Nanobody variants against bacterial DNA polymerase subunit beta

Target sequence: MRAYIWDIPIPQQRVRDFCQRWKIAELSLFGSVLREDFGPDSDVDVLVTFSNDAQWSLYEWVEMIAELREIFGRDVDLLSRQSLRNPFRRHEILKTRETLYAA

Starting nanobody (VHH): QVQLVESGGGLVQAGGSLRLSCAASGYTVSDADNGWFRQAPGKEREGVAAMDWAGGSLLYADSVKGRFTISRDKGKNTVYLQMDSLKPEDTATYYCAALADVDGWGPRLQWGQGTQVTVSS

This is the structural model for those sequences.
């Protein structure tokens, strides 16, 4: 598993605790964080797959993003695998992602 | 390019009413979950009202139930917060937010810049 985002260590236990608290079955990184064009001001793109019994409103989404920002030390774009509708982009993300947590 | 622009804030006496507007561009409000949050000085941001994309699931903070109403106008692509029976405790900066899918990558959280509401006694 990836140990660093740029020069910031990934706190593996905090990621695990976050996923358990928010009923996340899988948490992955994708996008520029995995490429050479990731820089000090880049957002971290995070993909989650929620357990079937998770039903989160806009309220919880705001809270999840705030927690992830503290965990990764950077702004976070959070996406749900269940909400990916564009099949080309879905395929690209799933092919290139790096998983940090799987239940 | 998503933009959310709040308007309608201001100074109002306790017991009064205001209607906040959130004009959206870059996505269609009926395709997104939309909501209102507020933050008073020295306090954490809190959810005020939310509406899912289908329009059937409405959420309100307990402190505003019966006084505030979230709604939308598809023709103007605008989300509203009607605030009645205002109290000094409602004083805060109010932000609109959306989970909107603009490019097929799935819904992402978008924020407005905020509008100030001040309720005097």
């Amino acid at each position: 598993m990836r140990a660093y985002i740029w020069d910031i260590p990934i706190p593996q236990q905090r990621v695990r605790d976050f996923c358990q608290r928010w009923k996340i079955a899988e948490l992955s990184l994708f996008g520029s964080v995995l490429r050479e064009d990731f820089g000090p001001d880049s957002d971290v793109d995070v993909l989650v797959t929620f357990s079937n019994d998770a039903q989160w409103s806009l309220y919880e989404w705001v809270e999840m993003i705030a927690e992830l920002r503290e965990i990764f030390g950077r702004d976070v774009d959070l996406l749900s695998r269940q909400s990916l509708r564009n099949p080309f982009r879905r395929h690209e993300i799933l092919k290139t992602r790096e998983t940090l947590y799987a239940a | 390019q998503v933009q959310l622009v709040e308007s309608g804030g201001g100074l109002v006496q306790a017991g009064g009413s205001l209607r906040l507007s959130c004009a959206a561009s870059g996505y269609t409000v009926s395709d997104a979950d939309n909501g209102w949050f507020r933050q008073a000085p020295g306090k954490e941001r809190e959810g005020v009202a939310a509406m899912d994309w289908a329009g059937g699931s409405l959420l309100y903070a307990d402190s505003v139930k019966g006084r505030f109403t979230i709604s939308r106008d598809k023709g103007k692509n605008t989300v509203y917060l009607q605030m009645d029976s205002l109290k000094p405790e409602d004083t805060a900066t109010y932000y609109c937010a959306a989970l909107a899918d603009v490019d097929g990558w799935g819904p992402r959280l978008q924020w407005g810049q905020g509008t100030q509401v001040t309720v005097s006694s």

The site comprised a helical face of the target (Leu58, Tyr59, Trp61, Val62, Ile65), a strand (Asp77 to Leu79), and the helix and loop residues from Ser83 to Arg89. The nanobody met it with its framework, CDR2 and CDR3. Numbering was sequential along each chain, not by an antibody scheme. All structures, gains, losses and neutral effects were computed estimates, not measurements. Each variant was compared with the parent sequence, the best nanobody up to that point.

Variant 1. The mutation p.Asp103Gly replaced a CDR3 residue that hydrogen-bonded to target Arg89 through backbone. For this variant, predicted binding was higher, and it became the parent sequence. Gly103 bonded to target Asn86 instead, binder Gly106 gained a backbone bond with target Ser83, and binder Pro107 reached target Trp61, although binder Val48 lost its bond to target Tyr59. Glycine's flexibility probably let the loop settle against the target.

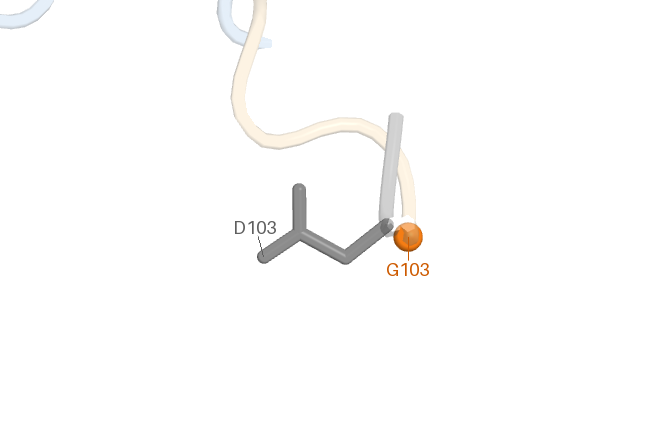
p.Asp103Gly, with the old binder laid onto the new pose: old side chain gray, new residue orange, and no target residue (otherwise blue) close enough to draw. Here and below, any dashes link polar atoms that lie close in one sampled model; a bond that most other predictions lack is treated as absent in the text.

Variant 2. In p.Leu99Val + p.Trp105Leu, the CDR3 leucine had touched target Ser57, Leu58 and Trp61, and the tryptophan target Leu79, Leu84, Arg89 and Ile93. Were the binder to take on both, the predicted result would be a large loss of binding. Val99 no longer reached Ser57, Leu105 kept only Arg89, and binder Gly103 lost its bond to target Asn86. This variant alone could not apportion the loss.

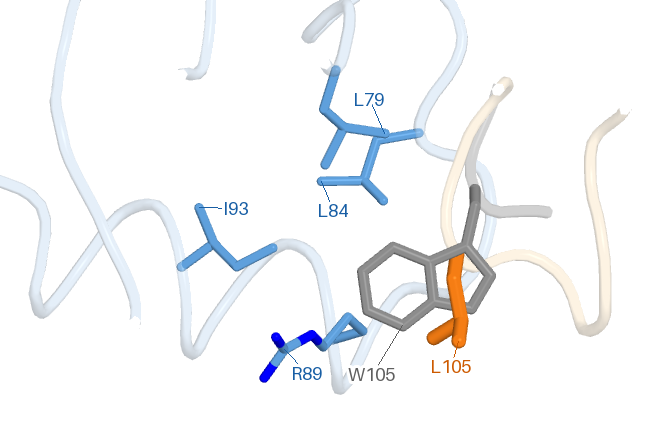
p.Trp105Leu with target Leu79, Leu84, Arg89 and Ile93.

Variant 3. The mutation p.Ser30Asp altered a CDR1 residue with no steady target contact. After it, predicted affinity was about the same, and the parent sequence stayed. The aspartate found no partner either.

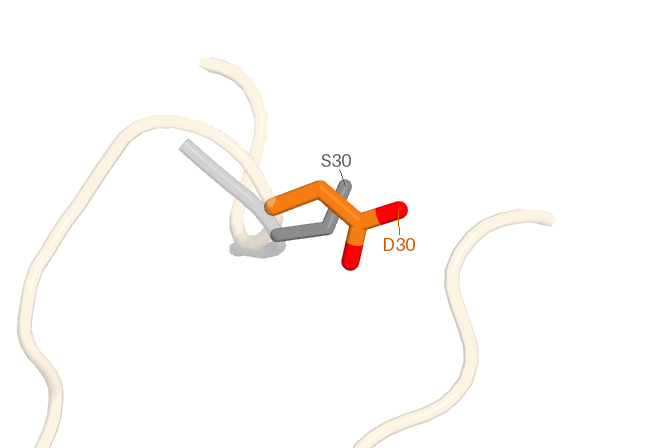
p.Ser30Asp, with no target residue close enough to draw.

Variant 4. Here p.Leu99Val alone shortened the side chain lying against target Ser57, Leu58 and Trp61. Introducing it lowered predicted binding sharply. Valine missed Ser57, while binder Trp105 left target Leu79 and binder Gly106 lost its bond with target Ser83. Leucine's reach probably helped position the whole loop, and this mutation could suffice to explain variant 2.

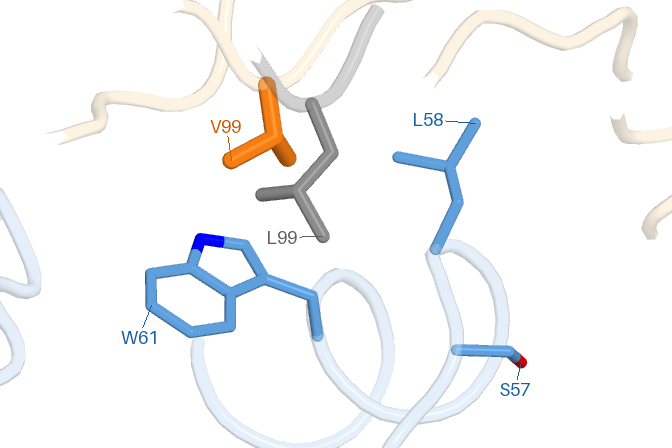
p.Leu99Val with target Ser57, Leu58 and Trp61.

Variant 5. The mutation p.Asp52Ile replaced a CDR2 aspartate that had no lasting target contact. Upon this change, the complex was predicted to form more readily, and the variant became the parent sequence. Ile52 rested against target Ser57 and binder Asp33 against target Leu58, though binder Pro107 left target Ser83. A nonpolar side chain probably suited the edge of this hydrophobic face better than a charge.

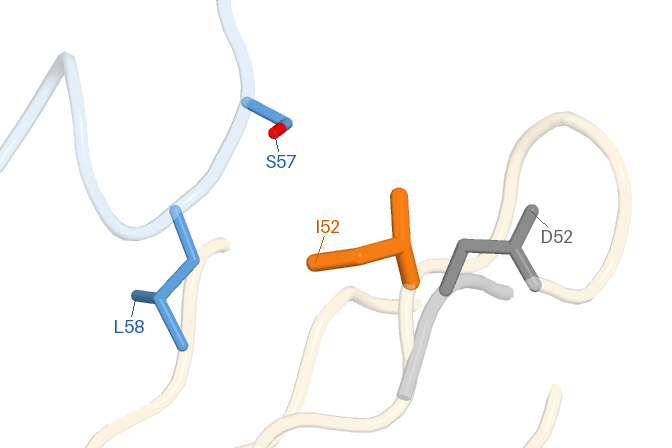
p.Asp52Ile with target Ser57 and Leu58.

Variant 6. Next came p.Ala54Arg, at a CDR2 position without a steady target contact. The resulting binder was predicted to be about as tight as the parent sequence, which was retained. Even the long arginine engaged nothing consistently.

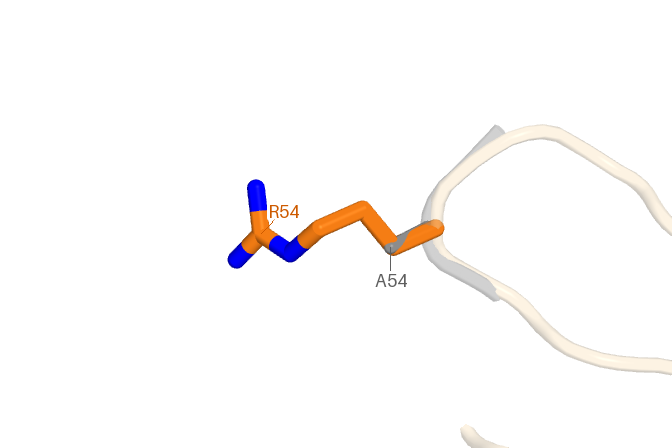
p.Ala54Arg, with no target residue near enough to show.

Variant 7. In p.Leu99Trp + p.Gly103Gln, the leucine had contacted target Ser57, Leu58 and Trp61, and the glycine had bonded to target Asn86. For this pair, predicted binding was far lower. Trp99 kept only Trp61, Gln103 merely grazed Asn86, and binder Gly106 lost its bond with target Ser83. Added bulk at either position may have displaced CDR3.

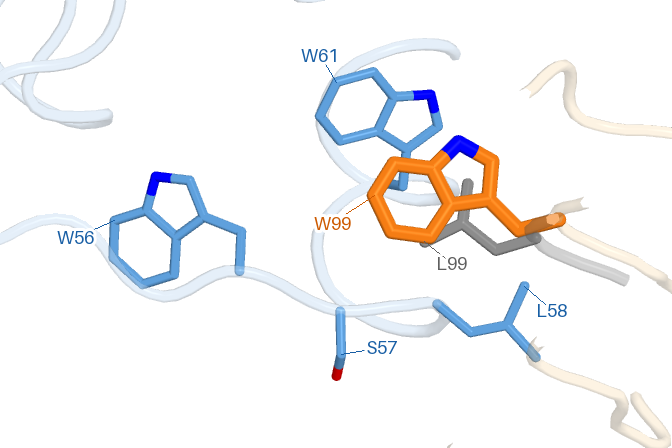
p.Leu99Trp with target Trp56, Ser57, Leu58 and Trp61.

Variant 8. The mutation p.Gly55Asp added a charge at a CDR2 position that did not engage the target. Were the binder to adopt it, predicted binding would be essentially unchanged, so it was not kept. Asp55 also stayed out of the interface.

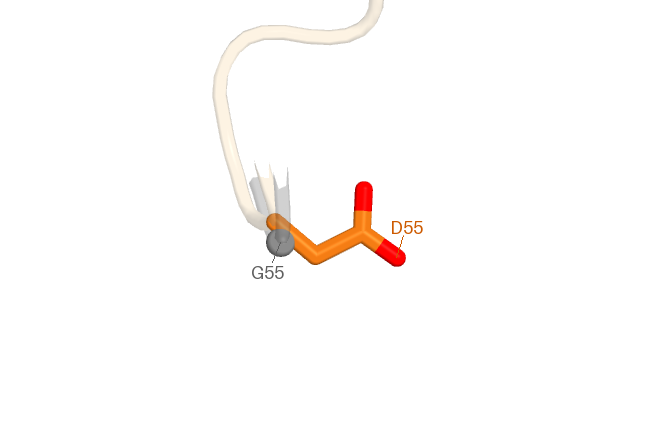
p.Gly55Asp, with no target residue close enough to draw.

Variant 9. In p.Asn34Leu + p.Asp101Thr, the CDR1 asparagine had brushed target Leu58 and the CDR3 aspartate target Ser83. After both mutations, predicted affinity was much lower. Leu34 still only brushed Leu58, Thr101 had no steady contact, and binder Gly103 and Gly104 lost backbone bonds to target Asn86 and Arg85, respectively. Either original residue may have supported the loop's shape.

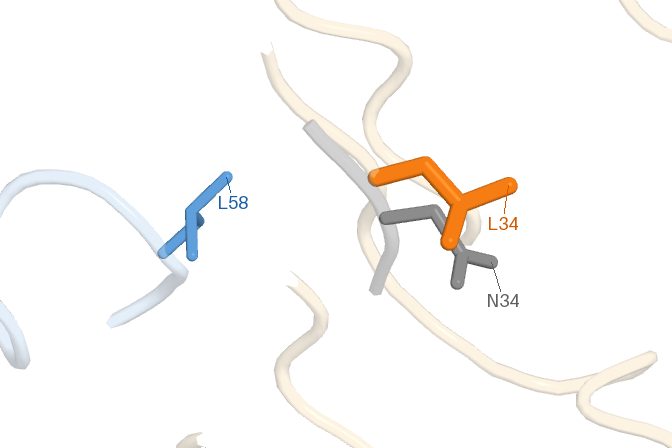
p.Asn34Leu with target Leu58.

Variant 10. The mutation p.Leu99Pro replaced the leucine against target Ser57, Leu58 and Trp61 with a ring. Introducing it greatly lowered predicted binding. The complex could not be modelled reliably, leaving the new contacts unknown. Proline lacks leucine's reach and a backbone NH, and may have distorted the base of CDR3.

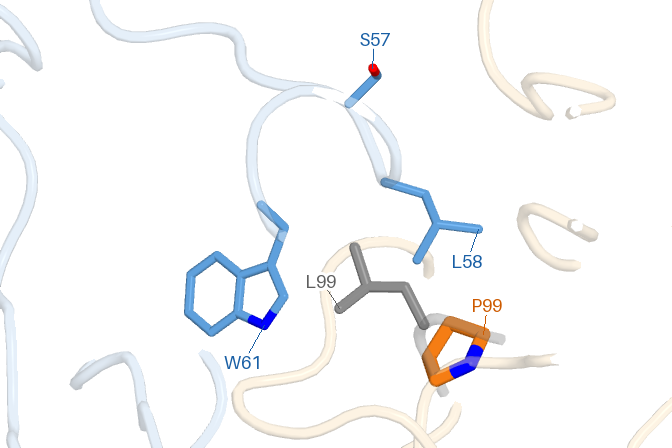
p.Leu99Pro with target Ser57, Leu58 and Trp61.

Variant 11. The mutation p.Leu99Lys put a charge where leucine had met target Ser57, Leu58 and Trp61. Upon this change, the complex was predicted to form far less readily. Lys99 retained only Trp61, binder Asp33 lost target Leu58, and binder Ile52 lost target Ser57. With valine, tryptophan and proline also disfavored, the site seemed to need leucine's shape as well as its nonpolar character.

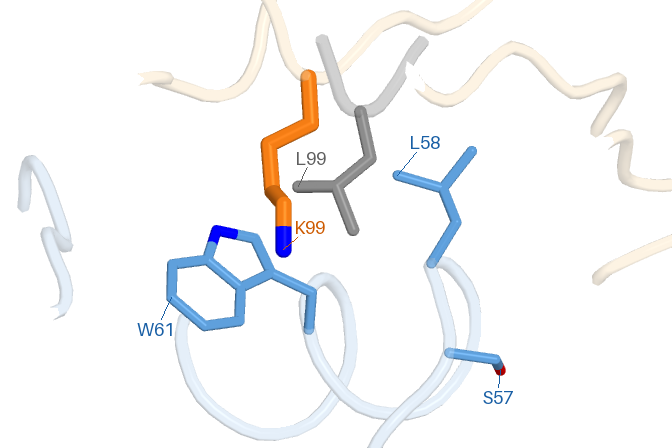
p.Leu99Lys with target Ser57, Leu58 and Trp61.

Variant 12. The mutation p.Gly104Val altered a CDR3 residue whose backbone bonded to that of target Arg85 and Asn86. The resulting binder was predicted to be much looser than the parent sequence. Valine touched target Asn86 and Arg89, but the backbone bonds of binder residues 103, 104 and 106 disappeared. A branched side chain probably prevented the close approach that glycine allowed.

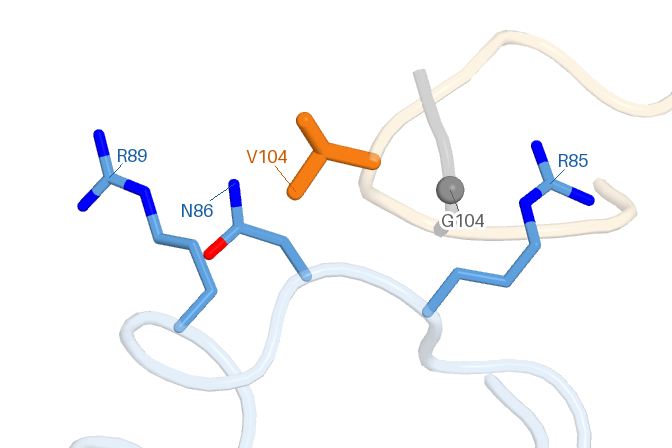
p.Gly104Val with target Arg85, Asn86 and Arg89.

Variant 13. The mutation p.Trp105Asp removed a CDR3 ring that now lay against target Leu79 and Arg89. For this variant, predicted binding was steady, and the parent sequence stayed. Asp105 touched target Leu84 and formed a salt bridge with Arg89, but binder Arg108 came close to that same positive charge. Repulsion and lost packing may have offset the bridge.

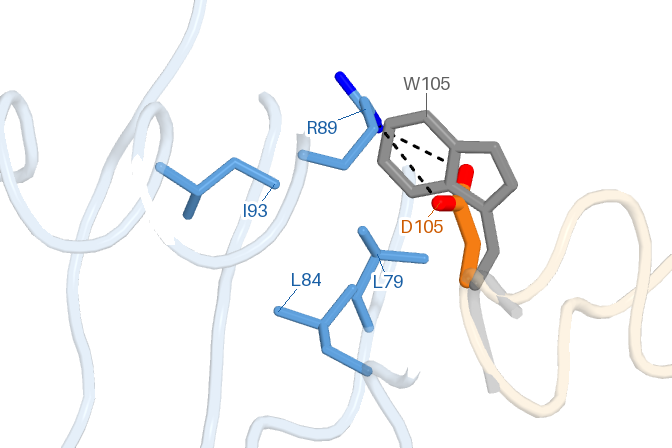
p.Trp105Asp with target Leu79, Leu84, Arg89 and Ile93.

Variant 14. In p.Trp105Leu + p.Arg108Lys, both in CDR3, the tryptophan had touched target Leu79 and Arg89, while the arginine touched Leu79 and formed a salt bridge with target Asp77. Were the binder to carry both, little change in binding would be expected, and neither was kept. Leu105 met target Leu84 and Arg89, and Lys108 preserved the bridge. Packing on Leu79 therefore appeared dispensable here.

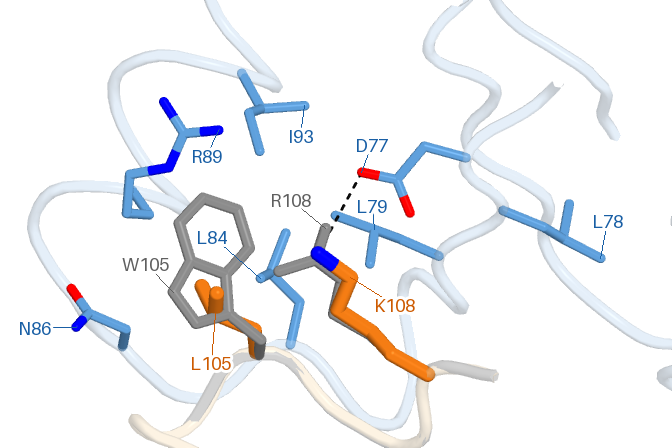
p.Trp105Leu + p.Arg108Lys with target Asp77, Leu78, Leu79, Leu84, Asn86, Arg89 and Ile93.

Variant 15. In p.Ala100Pro + p.Trp105Leu, the CDR3 alanine had no steady target contact, and the tryptophan had touched target Leu79 and Arg89. After both mutations, predicted affinity was higher, and the variant became the parent sequence. Pro100 made no steady contact and Leu105 kept only Arg89, so contacts did not explain the gain. Proline may have stiffened the loop favorably, but neither mutation was tested alone.

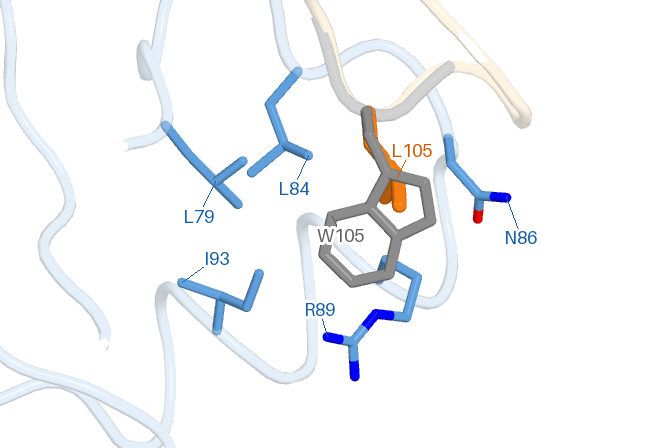
p.Trp105Leu with target Leu79, Leu84, Asn86, Arg89 and Ile93.

Variant 16. The mutation p.Pro107Leu replaced a CDR3 proline resting on target Trp61. Introducing it lowered predicted binding. Leucine kept Trp61 and gained packing and a backbone bond with target Ser83, but binder Gly103 and Gly106 lost their bonds to target Asn86 and Ser83, and binder Arg108 neared the like-charged target Arg89. Proline's rigidity had probably held the loop in register.

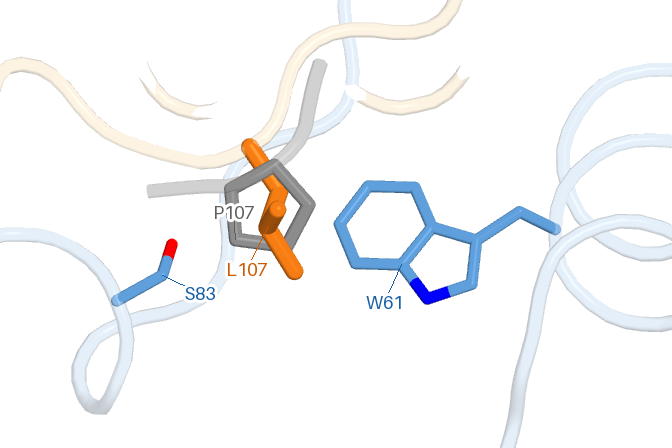
p.Pro107Leu with target Trp61 and Ser83.

The best design was variant 15, carrying p.Asp52Ile + p.Ala100Pro + p.Asp103Gly + p.Trp105Leu. It was predicted to bind far better than the starting nanobody, with a confidently modelled interface.

Final sequence: QVQLVESGGGLVQAGGSLRLSCAASGYTVSDADNGWFRQAPGKEREGVAAMIWAGGSLLYADSVKGRFTISRDKGKNTVYLQMDSLKPEDTATYYCAALPDVGGLGPRLQWGQGTQVTVSS

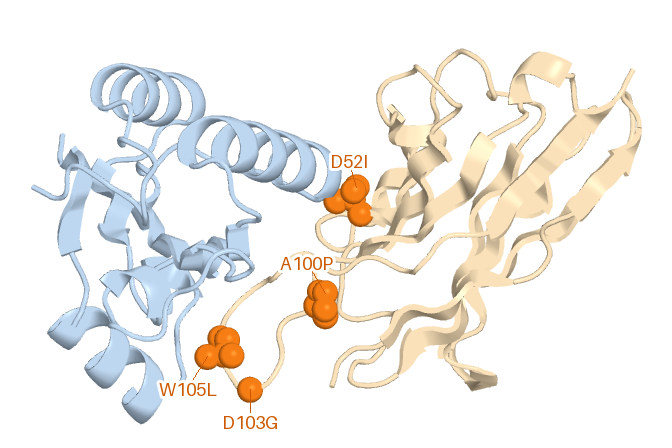
The final complex, with the target pale blue, the binder pale orange and side chains differing from the start as orange spheres.

Against this target, the predictions favored nonpolar cover for the helical face and the adjoining Ser57. Binder Leu99 was central, with Ile52 beside target Ser57. Binder Phe37, Ala50, Leu59, Leu109 and Trp111 covered the rest of the face, although they were never varied.

Along target Ser83 to Asn86, the predictions favored backbone hydrogen bonds from binder Gly103, Gly104 and Gly106, with proline at 107. Binder Asp101 and Arg108 paired with target Arg85 and Asp77 in the final model. Binder position 105 tolerated tryptophan, leucine or aspartate, while the mutations at 30, 54 and 55 made little difference. The changes to avoid, by these predictions, were replacing Leu99 or Pro107, adding bulk at Gly104, and mutating Asn34 and Asp101 together. New side-chain contacts did not compensate when the CDR3 backbone bonds were lost.